# Side-chain replacements in a nanobody against an acyl carrier protein

A surface that mixes charged and nonpolar side chains poses a double problem: a binder must cover the nonpolar parts without leaving nearby charges short of partners. The site considered here, on an acyl carrier protein from Eubacteriales, is of this kind, with leucines and a phenylalanine among glutamates and lysines. All structures and outcomes are computed, with binding judged from modelled interfaces rather than measured.

Target sequence: MALLQLTCNIYGIRMNTVDERLKTIILSTMRIGIDLEDIEEETDLINDLLFDSIQVLRLISRIEEEFAITIENEDSLVELVQNYGLLKGFIEKTVTGDSRC

Starting nanobody (VHH): QVQLQESGGGLVQAGGSLRLSCAVSGISLRKALMYWYRQAPGKQRELVAIIVTESSTQYADSAKGRFTISRDNTKNTVYLQMDNLKPEDTAVYYCNAYRGSKDYWGQGTQVTVSS

Modelled complex:
Amino acid sequence: MALLQLTCNIYGIRMNTVDERLKTIILSTMRIGIDLEDIEEETDLINDLLFDSIQVLRLISRIEEEFAITIENEDSLVELVQNYGLLKGFIEKTVTGDSRC
Amino acid sequence: QVQLQESGGGLVQAGGSLRLSCAVSGISLRKALMYWYRQAPGKQRELVAIIVTESSTQYADSAKGRFTISRDNTKNTVYLQMDNLKPEDTAVYYCNAYRGSKDYWGQGTQVTVSS
């Protein structure tokens, strides 16, 4: 089993995008089952998906672990979770210079 | 349709100040990540500052304490206040918006700091 390929795009065949990985983390943090397609660019995790403060903290921890990043500005985190597209974009820009495949 | 237009560059003596502006059309600032980058001759473009909201900013080490990124949502404009400028700050400064997994760039504005 080539487990390392689950985290890398080696042959031009993309295994998982930031979009897919982030949506999976969001869904696993929720208490309510919704589909990946129900998370849209403008989705507000707090006001649309009703994340409480504990869920936000769990989400942040899982994001840092999954993408091997550190999020240093706590005020930015609150703003980012209120707009899925901004959260995704922040992660995408942060990992662009990191080819840990 | 997204357009970014930088202005405010120029020649300034070391220790001086400049304020750069980036007028944005085609998107609301609230819906994009906004950045300032710079590129000196023969070097790679480097990050200078990030703004998500007025209270959510980040800076490269070279800019901390001297540069301030801000925005005016009424004018849909991002600013970079540059104080205590040094010759090594000489570069073309670029405004960048990131939205929908796409980068949008302005044309750049030249900043030249003389010793």
């Amino acid at each position: 089993m080539a487990l390392l390929q689950l985290t890398c795009n080696i042959y031009g065949i993309r295994m998982n995008t930031v979009d897919e990985r982030l949506k999976t983390i969001i869904l696993s943090t929720m208490r309510i089952g919704i589909d990946l397609e129900d998370i849209e660019e403008e989705t507000d995790l707090i006001n649309d998906l009703l994340f409480d403060s504990i869920q936000v903290l769990r989400l942040i921890s899982r994001i840092e672990e999954e993408f091997a990043i550190t999020i240093e500005n706590e005020d930015s985190l609150v703003e980012l979770v209120q707009n899925y597209g901004l959260l995704k974009g922040f992660i995408e820009k942060t990992v662009t210079g990191d080819s840990r495949c | 349709q997204v357009q970014l237009q930088e202005s405010g560059g120029g020649l300034v003596q070391a220790g001086g100040s400049l304020r750069l502006s980036c007028a944005v059309s085609g998107i609301s600032l609230r819906k994009a990540l906004m950045y300032w980058y710079r590129q000196a001759p023969g070097k790679q473009r480097e990050l200078v500052a990030i703004i998500v909201t007025e209270s959510s900013t980040q800076y490269a080490d070279s800019a901390k304490g001297r540069f301030t990124i801000s925005r005016d949502n009424t004018k849909n404009t991002v600013y970079l206040q540059m104080d205590n400028l040094k010759p090594e700050d000489t570069a073309v400064y670029y405004c960048n918006a990131y939205r929908g997994s796409k980068d949008y760039w302005g044309q750049g504005t030249q900043v030249t700091v003389s010793s």

Numbering runs sequentially along each chain and follows no antibody scheme. Each round is compared with the parent, the best design so far. Replacements come in pairs, so individual contributions can only be inferred.

Initially, the binder's Leu33 in CDR1 rests on target Leu86, Gly89 and Phe90, while CDR2 touches target Asn73, Ser76 and Glu79. The binder's Tyr98 in CDR3 lies across target Gly89, Glu92 and Lys93. That lysine also receives hydrogen bonds from the binder's Tyr37 and Asn96 and forms a salt bridge with its Asp103.

## Round 1

Tryptophan in place of Tyr35 (CDR1), with tyrosine in place of Ser101 (CDR3), is predicted to be severely damaging. In the parent, Tyr35 lies against target Lys93 and Ser101 hydrogen-bonds to target Glu92. The variant has no reliable binding orientation, so crowding by the larger rings is only a possibility.

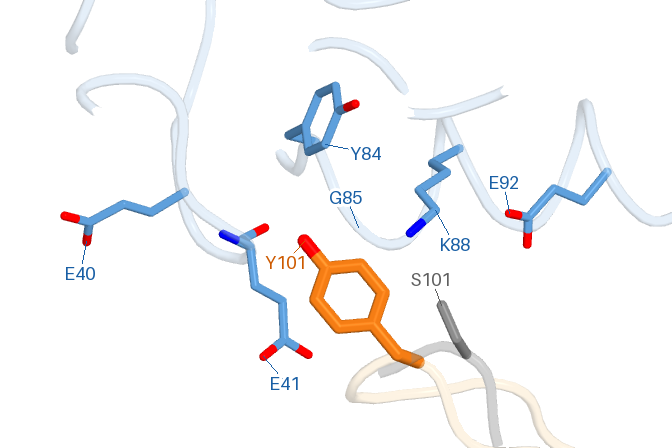
Tyrosine (orange, new) in place of Ser101 (gray, old), with target residues in blue, including Glu41, Lys88 and Glu92. The close-ups each come from a single predicted structure, whose polar contacts are dashed; the text counts only contacts that most of the models share.

## Round 2

With serine in place of Lys31 (CDR1) and histidine in place of Arg99 (CDR3), computed binding goes up. Lys31 only grazes target Glu42 and Leu86, and serine just brushes Leu86. Neither residue at 99 holds a steady contact. Elsewhere, the binder's Thr53 and Ser55 gain hydrogen bonds to target Glu79, so the benefit may be indirect. This design becomes the parent.

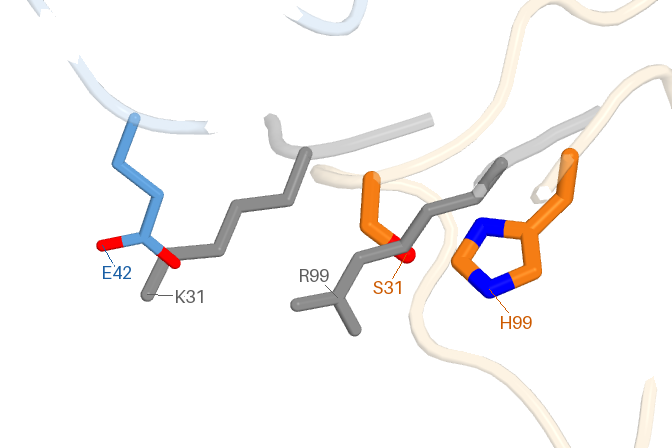
Serine in place of Lys31 and histidine in place of Arg99, with target Glu42.

## Round 3

The variant with tyrosine in place of Thr53 (CDR2) and histidine in place of Ser101 scores below the parent. Histidine keeps the hydrogen bond to target Glu92 and adds packing. Tyrosine, however, leaves target Glu79 for Leu86. The lost threonine hydrogen bond is a plausible cost, although the binder's Ser56 backbone now bonds to Glu79.

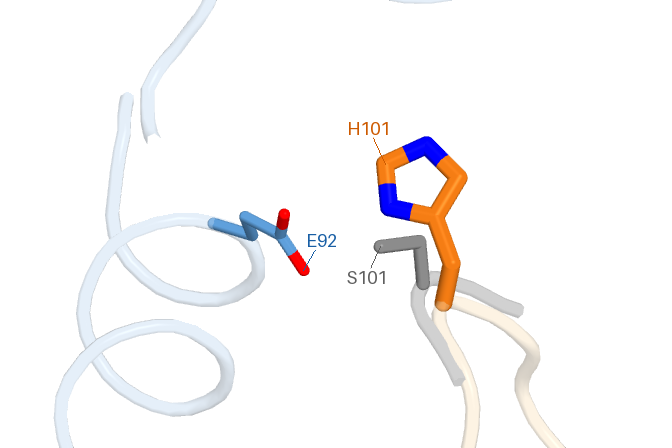
Histidine in place of Ser101, with target Glu92.

## Round 4

Isoleucine in place of both Ala32 (CDR1) and Tyr98 gives a much weaker modelled interaction. Ala32 scarcely reaches target Leu86, whereas Tyr98 covers target Gly89, Glu92 and Lys93 and hydrogen-bonds to Glu92. The variant cannot be placed with confidence. Glycine leaves room on a helix for a flat ring, which branched isoleucine probably cannot imitate.

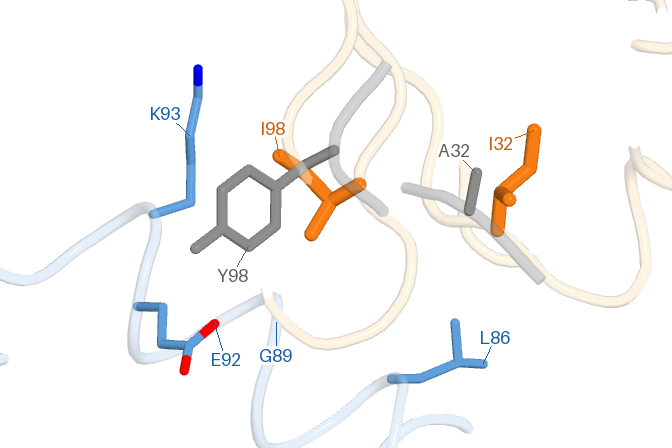
Isoleucine in place of Tyr98 and Ala32, with target Leu86, Gly89, Glu92 and Lys93.

## Round 5

A design carrying asparagine in place of Tyr35 and alanine in place of Ser101 is expected to be a weaker binder. Asparagine hardly reaches target Lys93, and alanine cannot hydrogen-bond to target Glu92. The nanobody shifts: its Lys64 gains a salt bridge to target Glu72, but its Leu33 leaves target Leu86 and its Ser55 loses the bond to target Glu79. The parent remains the round 2 design.

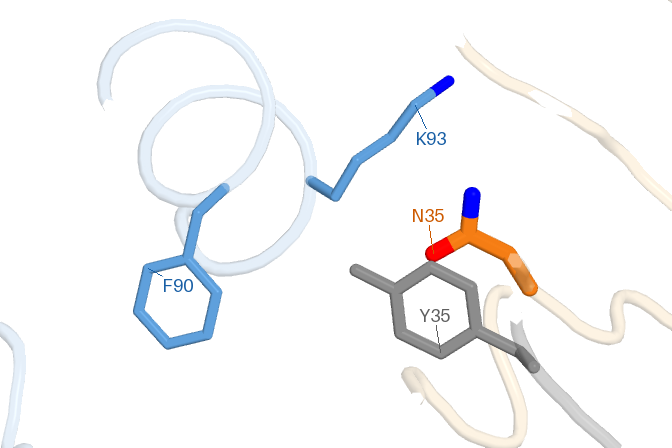
Asparagine in place of Tyr35, with target Phe90 and Lys93.

## Round 6

Computed binding goes down sharply with threonine in place of Val52 (CDR2) and asparagine in place of Thr53. Position 52 exchanges packing on target Leu80 for a hydrogen bond to target Glu79, while position 53 leaves Glu79 for target Leu86. The binder's Ser55 also loses Glu79. New hydrogen bonds from its Gln58 apparently do not compensate for the lost nonpolar packing and the rearranged loop.

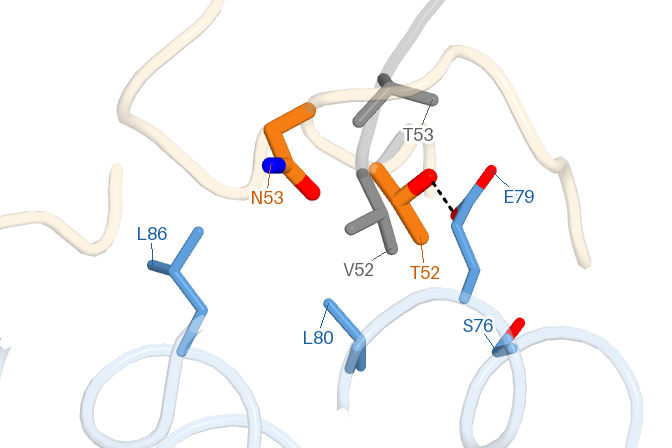
Threonine in place of Val52 and asparagine in place of Thr53, with target Ser76, Glu79, Leu80 and Leu86.

## Round 7

Leucine in place of Thr53, together with aspartate in place of Ser101, is predicted to be damaging. Leucine touches target Glu79 and Leu86 but has no hydroxyl to offer the glutamate. Aspartate sets a negative charge beside target Glu92, probably turning a hydrogen bond into repulsion.

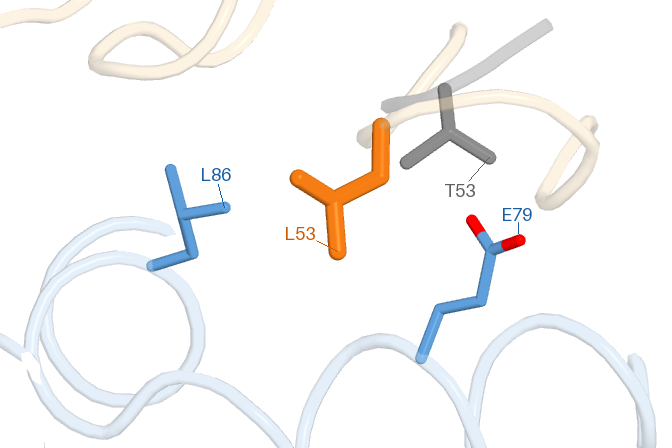
Leucine in place of Thr53, with target Glu79 and Leu86.

## Round 8

Aspartate in place of Ser56 (CDR2) and glycine in place of Ser101 are predicted to be tolerated, scoring about level with the parent. Position 56 trades its hydrogen bond to target Ser76 for packing on target Asn73, and glycine barely meets target Glu92. The nanobody shifts, losing hydrogen bonds to target Glu79 but bringing its Leu33 onto target Lys93 and its Val52 onto target Phe90. Gains and losses seem to cancel, and the parent is retained.

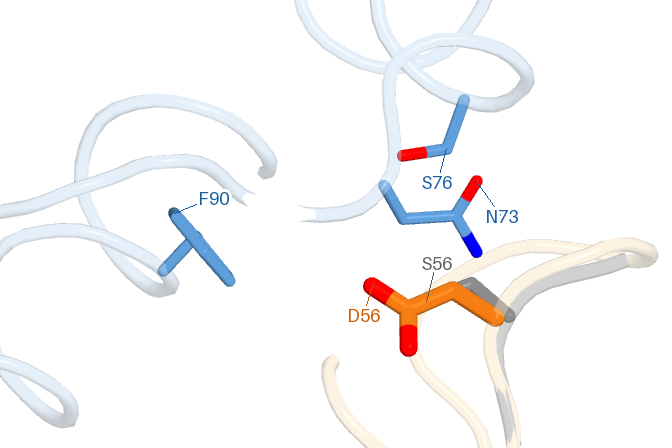
Aspartate in place of Ser56, with target Asn73, Ser76 and Phe90, the old binder being laid onto the new pose.

## Round 9

With lysine in place of Ser31 and aspartate in place of Tyr98, the design scores far below the parent. No dependable complex emerges. Lysine merely restores the starting residue at a marginal contact, so aspartate is the likelier cause: it removes the ring from target Gly89 and Lys93 and would bring an acid near target Glu92.

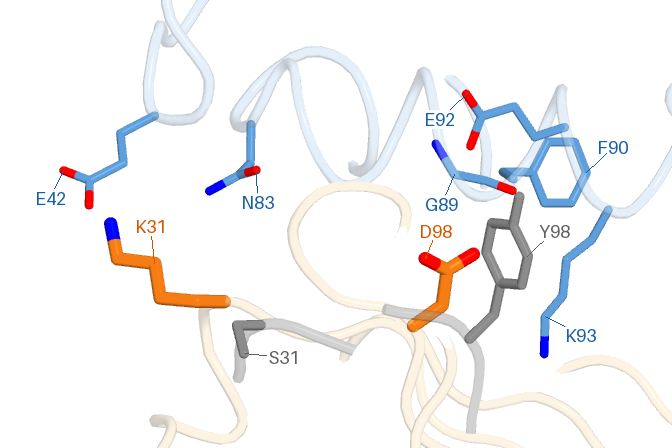
Aspartate in place of Tyr98 and lysine in place of Ser31, with target residues including Glu42, Gly89, Glu92 and Lys93.

## Round 10

The modelled interaction gets much weaker with glutamine in place of Thr57 (CDR2) and glutamate in place of Tyr98. Thr57 only skims target Asn73 and Ser76 in the parent, and the variant's position is uncertain. The longer acid at 98 could in principle reach target Lys93, but like isoleucine and aspartate it lacks the ring that appears to matter here.

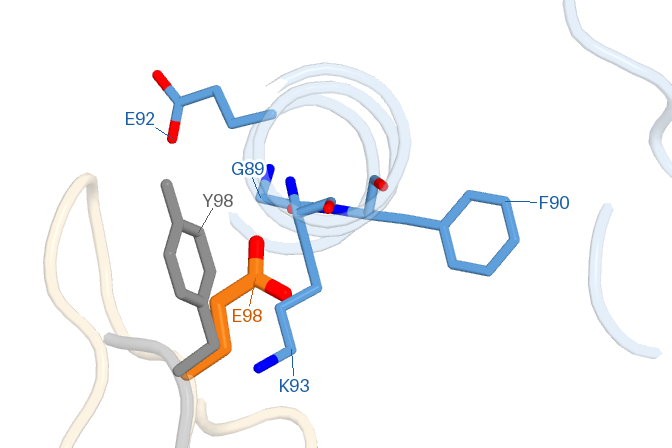
Glutamate in place of Tyr98, with target Gly89, Phe90, Glu92 and Lys93, the variant being laid onto the earlier design's pose.

## Round 11

Isoleucine in place of Tyr35 and glutamate in place of Asp103 (CDR3) are together predicted to be highly damaging. Both still contact target Lys93, and the salt bridge survives, so local contacts explain little. Farther away, the binder's Ser55 and Ser101 lose their hydrogen bonds to target Glu79 and Glu92, respectively, though CDR2 makes new ones.

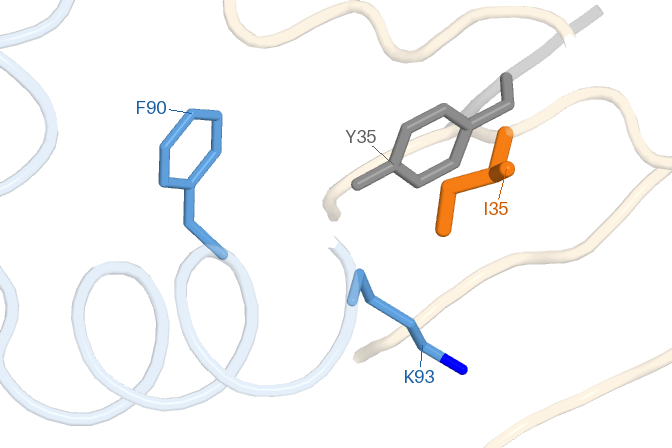
Isoleucine in place of Tyr35, with target Phe90 and Lys93.

## Round 12

With tyrosine in place of Ser56 and tryptophan in place of Gly100 (CDR3), the design is expected to be a much stronger binder. Tyrosine gives up serine's hydrogen bond to target Ser76 but spreads across target Asn73, Ser76 and Phe90. Tryptophan reaches target Glu41 and Glu42, where glycine has no steady contact.

The nanobody shifts much as in round 8, its Leu33 meeting target Lys93 and its Val52 meeting target Phe90, at the cost of hydrogen bonds to target Glu79. Since that shift brings no gain in round 8, the surface covered by the new rings is the likelier source of improvement. Both replacements pass into the new parent.

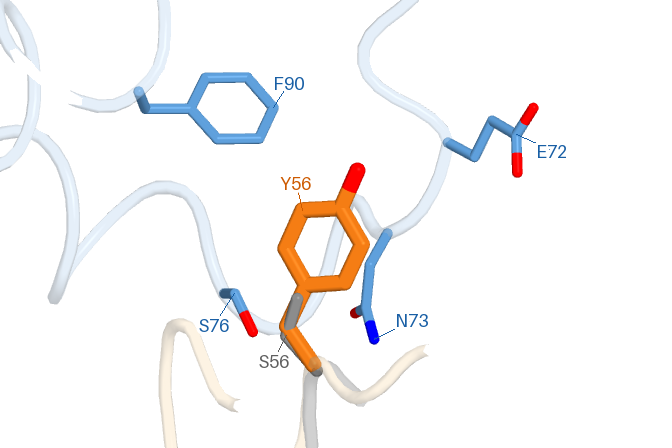
Tyrosine in place of Ser56, with target Glu72, Asn73, Ser76 and Phe90, the old binder being laid onto the new pose.

## Round 13

Leucine in place of Arg30 (CDR1), with valine in place of Ser31, sends computed binding steeply down. Arg30 forms a salt bridge with target Glu79, whereas leucine only brushes target Leu86. Valine, like serine, has little contact with target Asn83 and Leu86. The lost charge pair may be responsible, along with the departure of the binder's Leu33 from target Lys93.

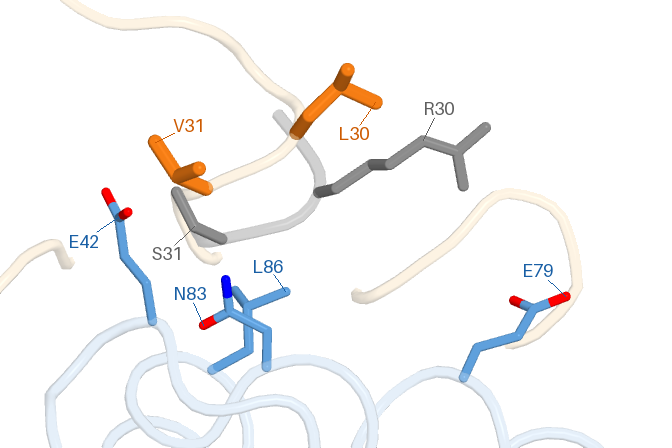
Leucine in place of Arg30 and valine in place of Ser31, with target Glu42, Glu79, Asn83 and Leu86.

## Round 14

The variant with arginine in place of Tyr35 and glycine in place of Glu54 (CDR2) scores far below the parent. It adopts no trustworthy orientation. Glu54 has only a glancing contact with target Glu79 to lose, although glycine could loosen the loop. Arginine would put a positive charge where Tyr35 meets target Lys93, which may be repulsive.

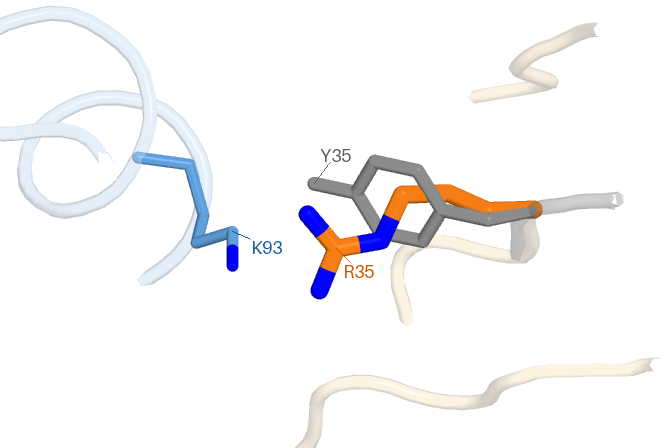
Arginine in place of Tyr35, with target Lys93, the variant being laid onto the earlier design's pose.

## Round 15

With isoleucine in place of Val52 and histidine in place of Thr53, the modelled interaction gets weaker. Isoleucine adds target Leu86 to valine's contact with Phe90. Histidine touches target Glu79 and Leu86 but forfeits threonine's hydrogen bond to target Ser76. New hydrogen bonds form from CDR2 to Glu79, while the binder's Arg71 loses its salt bridge to that residue and its Leu33 leaves target Lys93.

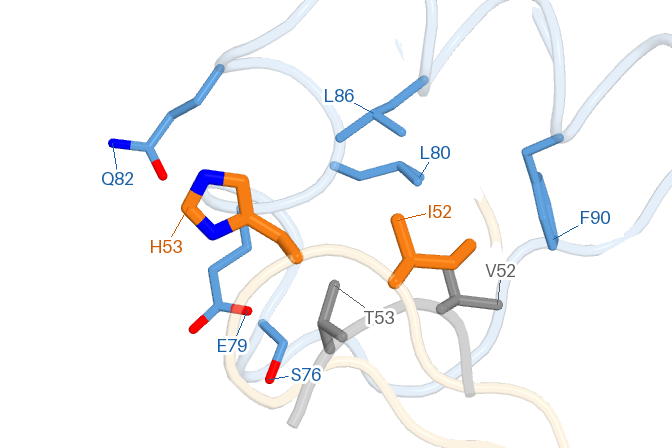
Isoleucine in place of Val52 and histidine in place of Thr53, with target residues including Ser76, Glu79, Leu86 and Phe90.

## Round 16

Phenylalanine in place of Leu29 (CDR1), paired with isoleucine in place of Val52, is predicted to be advantageous. Isoleucine again spans target Leu86 and Phe90, a good match for a nonpolar side chain, which suggests that histidine is the liability in round 15. Neither residue at 29 steadily touches the target, but phenylalanine may reshape CDR1: the binder's Ser28 and Ser31 now hydrogen-bond to target Glu42 and Glu41, respectively. Both replacements are carried forward.

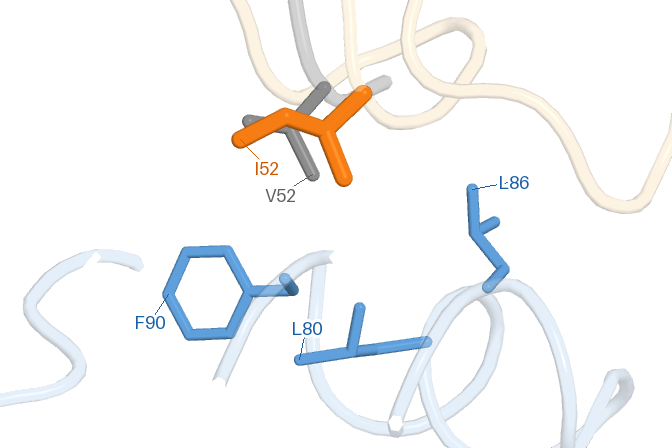
Isoleucine in place of Val52, with target Leu80, Leu86 and Phe90.

## Round 17

Computed binding goes down heavily with tyrosine in place of Ser31 and asparagine in place of Ser101. In this parent, Ser31 hydrogen-bonds to target Glu41 and Asn83, and Ser101 to target Lys88 and Glu92. Neither replacement keeps these bonds, and tyrosine packs only on Asn83. The binder's Ser28, His99 and Trp100 also lose contacts with target Glu41 or Glu42, suggesting that the larger residues disturb a close-fitting polar network.

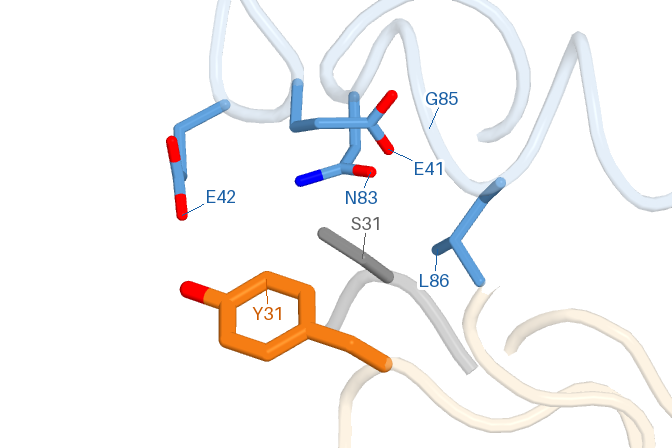
Tyrosine in place of Ser31, with target Glu41, Glu42, Asn83, Gly85 and Leu86.

## Round 18

A design with phenylalanine in place of Tyr56 and valine in place of Tyr98 is expected to be a far weaker binder. Phenylalanine stays on target Ser76 and Phe90, exchanging Asn73 for Leu80. Valine holds none of tyrosine's contacts with target Gly89, Glu92 and Lys93, making it the more probable cause.

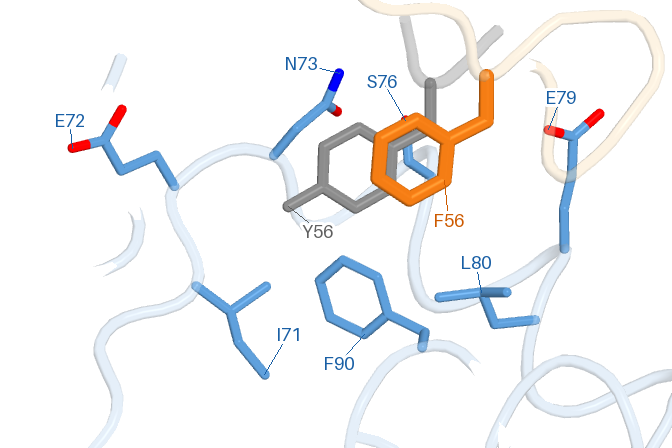
Phenylalanine in place of Tyr56, with target residues including Asn73, Ser76, Leu80 and Phe90.

## Round 19

Tyrosine in place of Thr53 and glutamine in place of Tyr56 are jointly predicted to be very damaging. Position 53 loses its hydrogen bond to target Glu79 and its packing on Leu80, moving to Leu86 as in round 3. Glutamine hydrogen-bonds to target Ser76 but abandons Asn73 and Phe90, and this polar contact seems a poor exchange for aromatic packing.

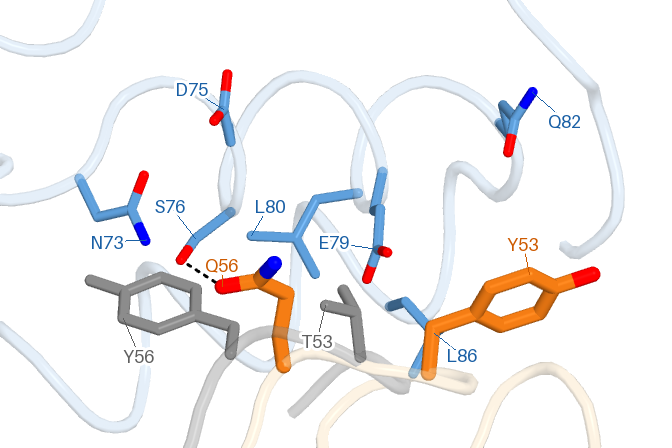
Glutamine in place of Tyr56 and tyrosine in place of Thr53, with target residues including Asn73, Ser76, Glu79 and Leu86.

## The resulting design and the preferences of the site

The best design is that of round 16, which scores far above the starting nanobody and has a confidently predicted interface. It carries Phe29, Ser31, Ile52, Tyr56, His99 and Trp100.

Final sequence: QVQLQESGGGLVQAGGSLRLSCAVSGISFRSALMYWYRQAPGKQRELVAIIITESYTQYADSAKGRFTISRDNTKNTVYLQMDNLKPEDTAVYYCNAYHWSKDYWGQGTQVTVSS

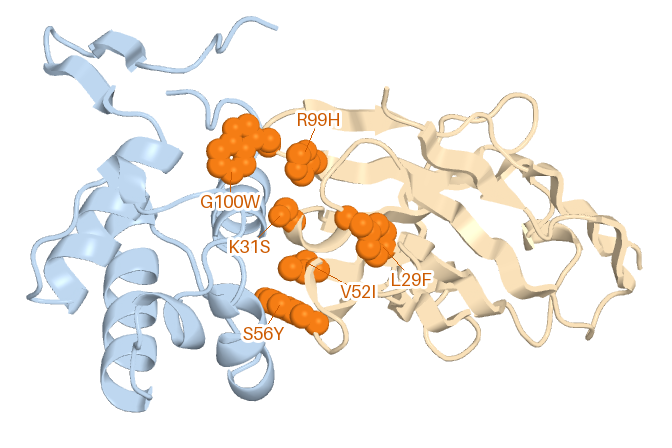
The final complex, with the target in pale blue, the binder in pale orange and side chains that differ from the start as orange spheres.

The predictions favor a nonpolar center, with the binder's Leu33 and Ile52 on target Leu86 and Phe90, flanked by aromatic rings. The binder's Tyr98 covers target Gly89, Glu92 and Lys93, and every variant lacking it fares far worse. Its Tyr56 covers target Asn73, Ser76 and Phe90, and its Trp100 rests on target Glu41, Tyr84, Gly85 and Lys88.

Around this center, the predictions favor small hydroxyl side chains facing the target's glutamates: Ser28 at Glu42, Ser31 at Glu41 (joined by His99), Thr53 and Ser55 at Glu79, and Ser101 at Glu92. They disfavor pairs that enlarge binder position 53 or 101, strip the ring from 98, or replace Tyr35 or Arg30. Acids close to target Glu92 also appear unfavorable, although the final design does retain Glu54 near target Glu79. Because no replacement is tested alone, these preferences are firmest at positions where several different pairs agree.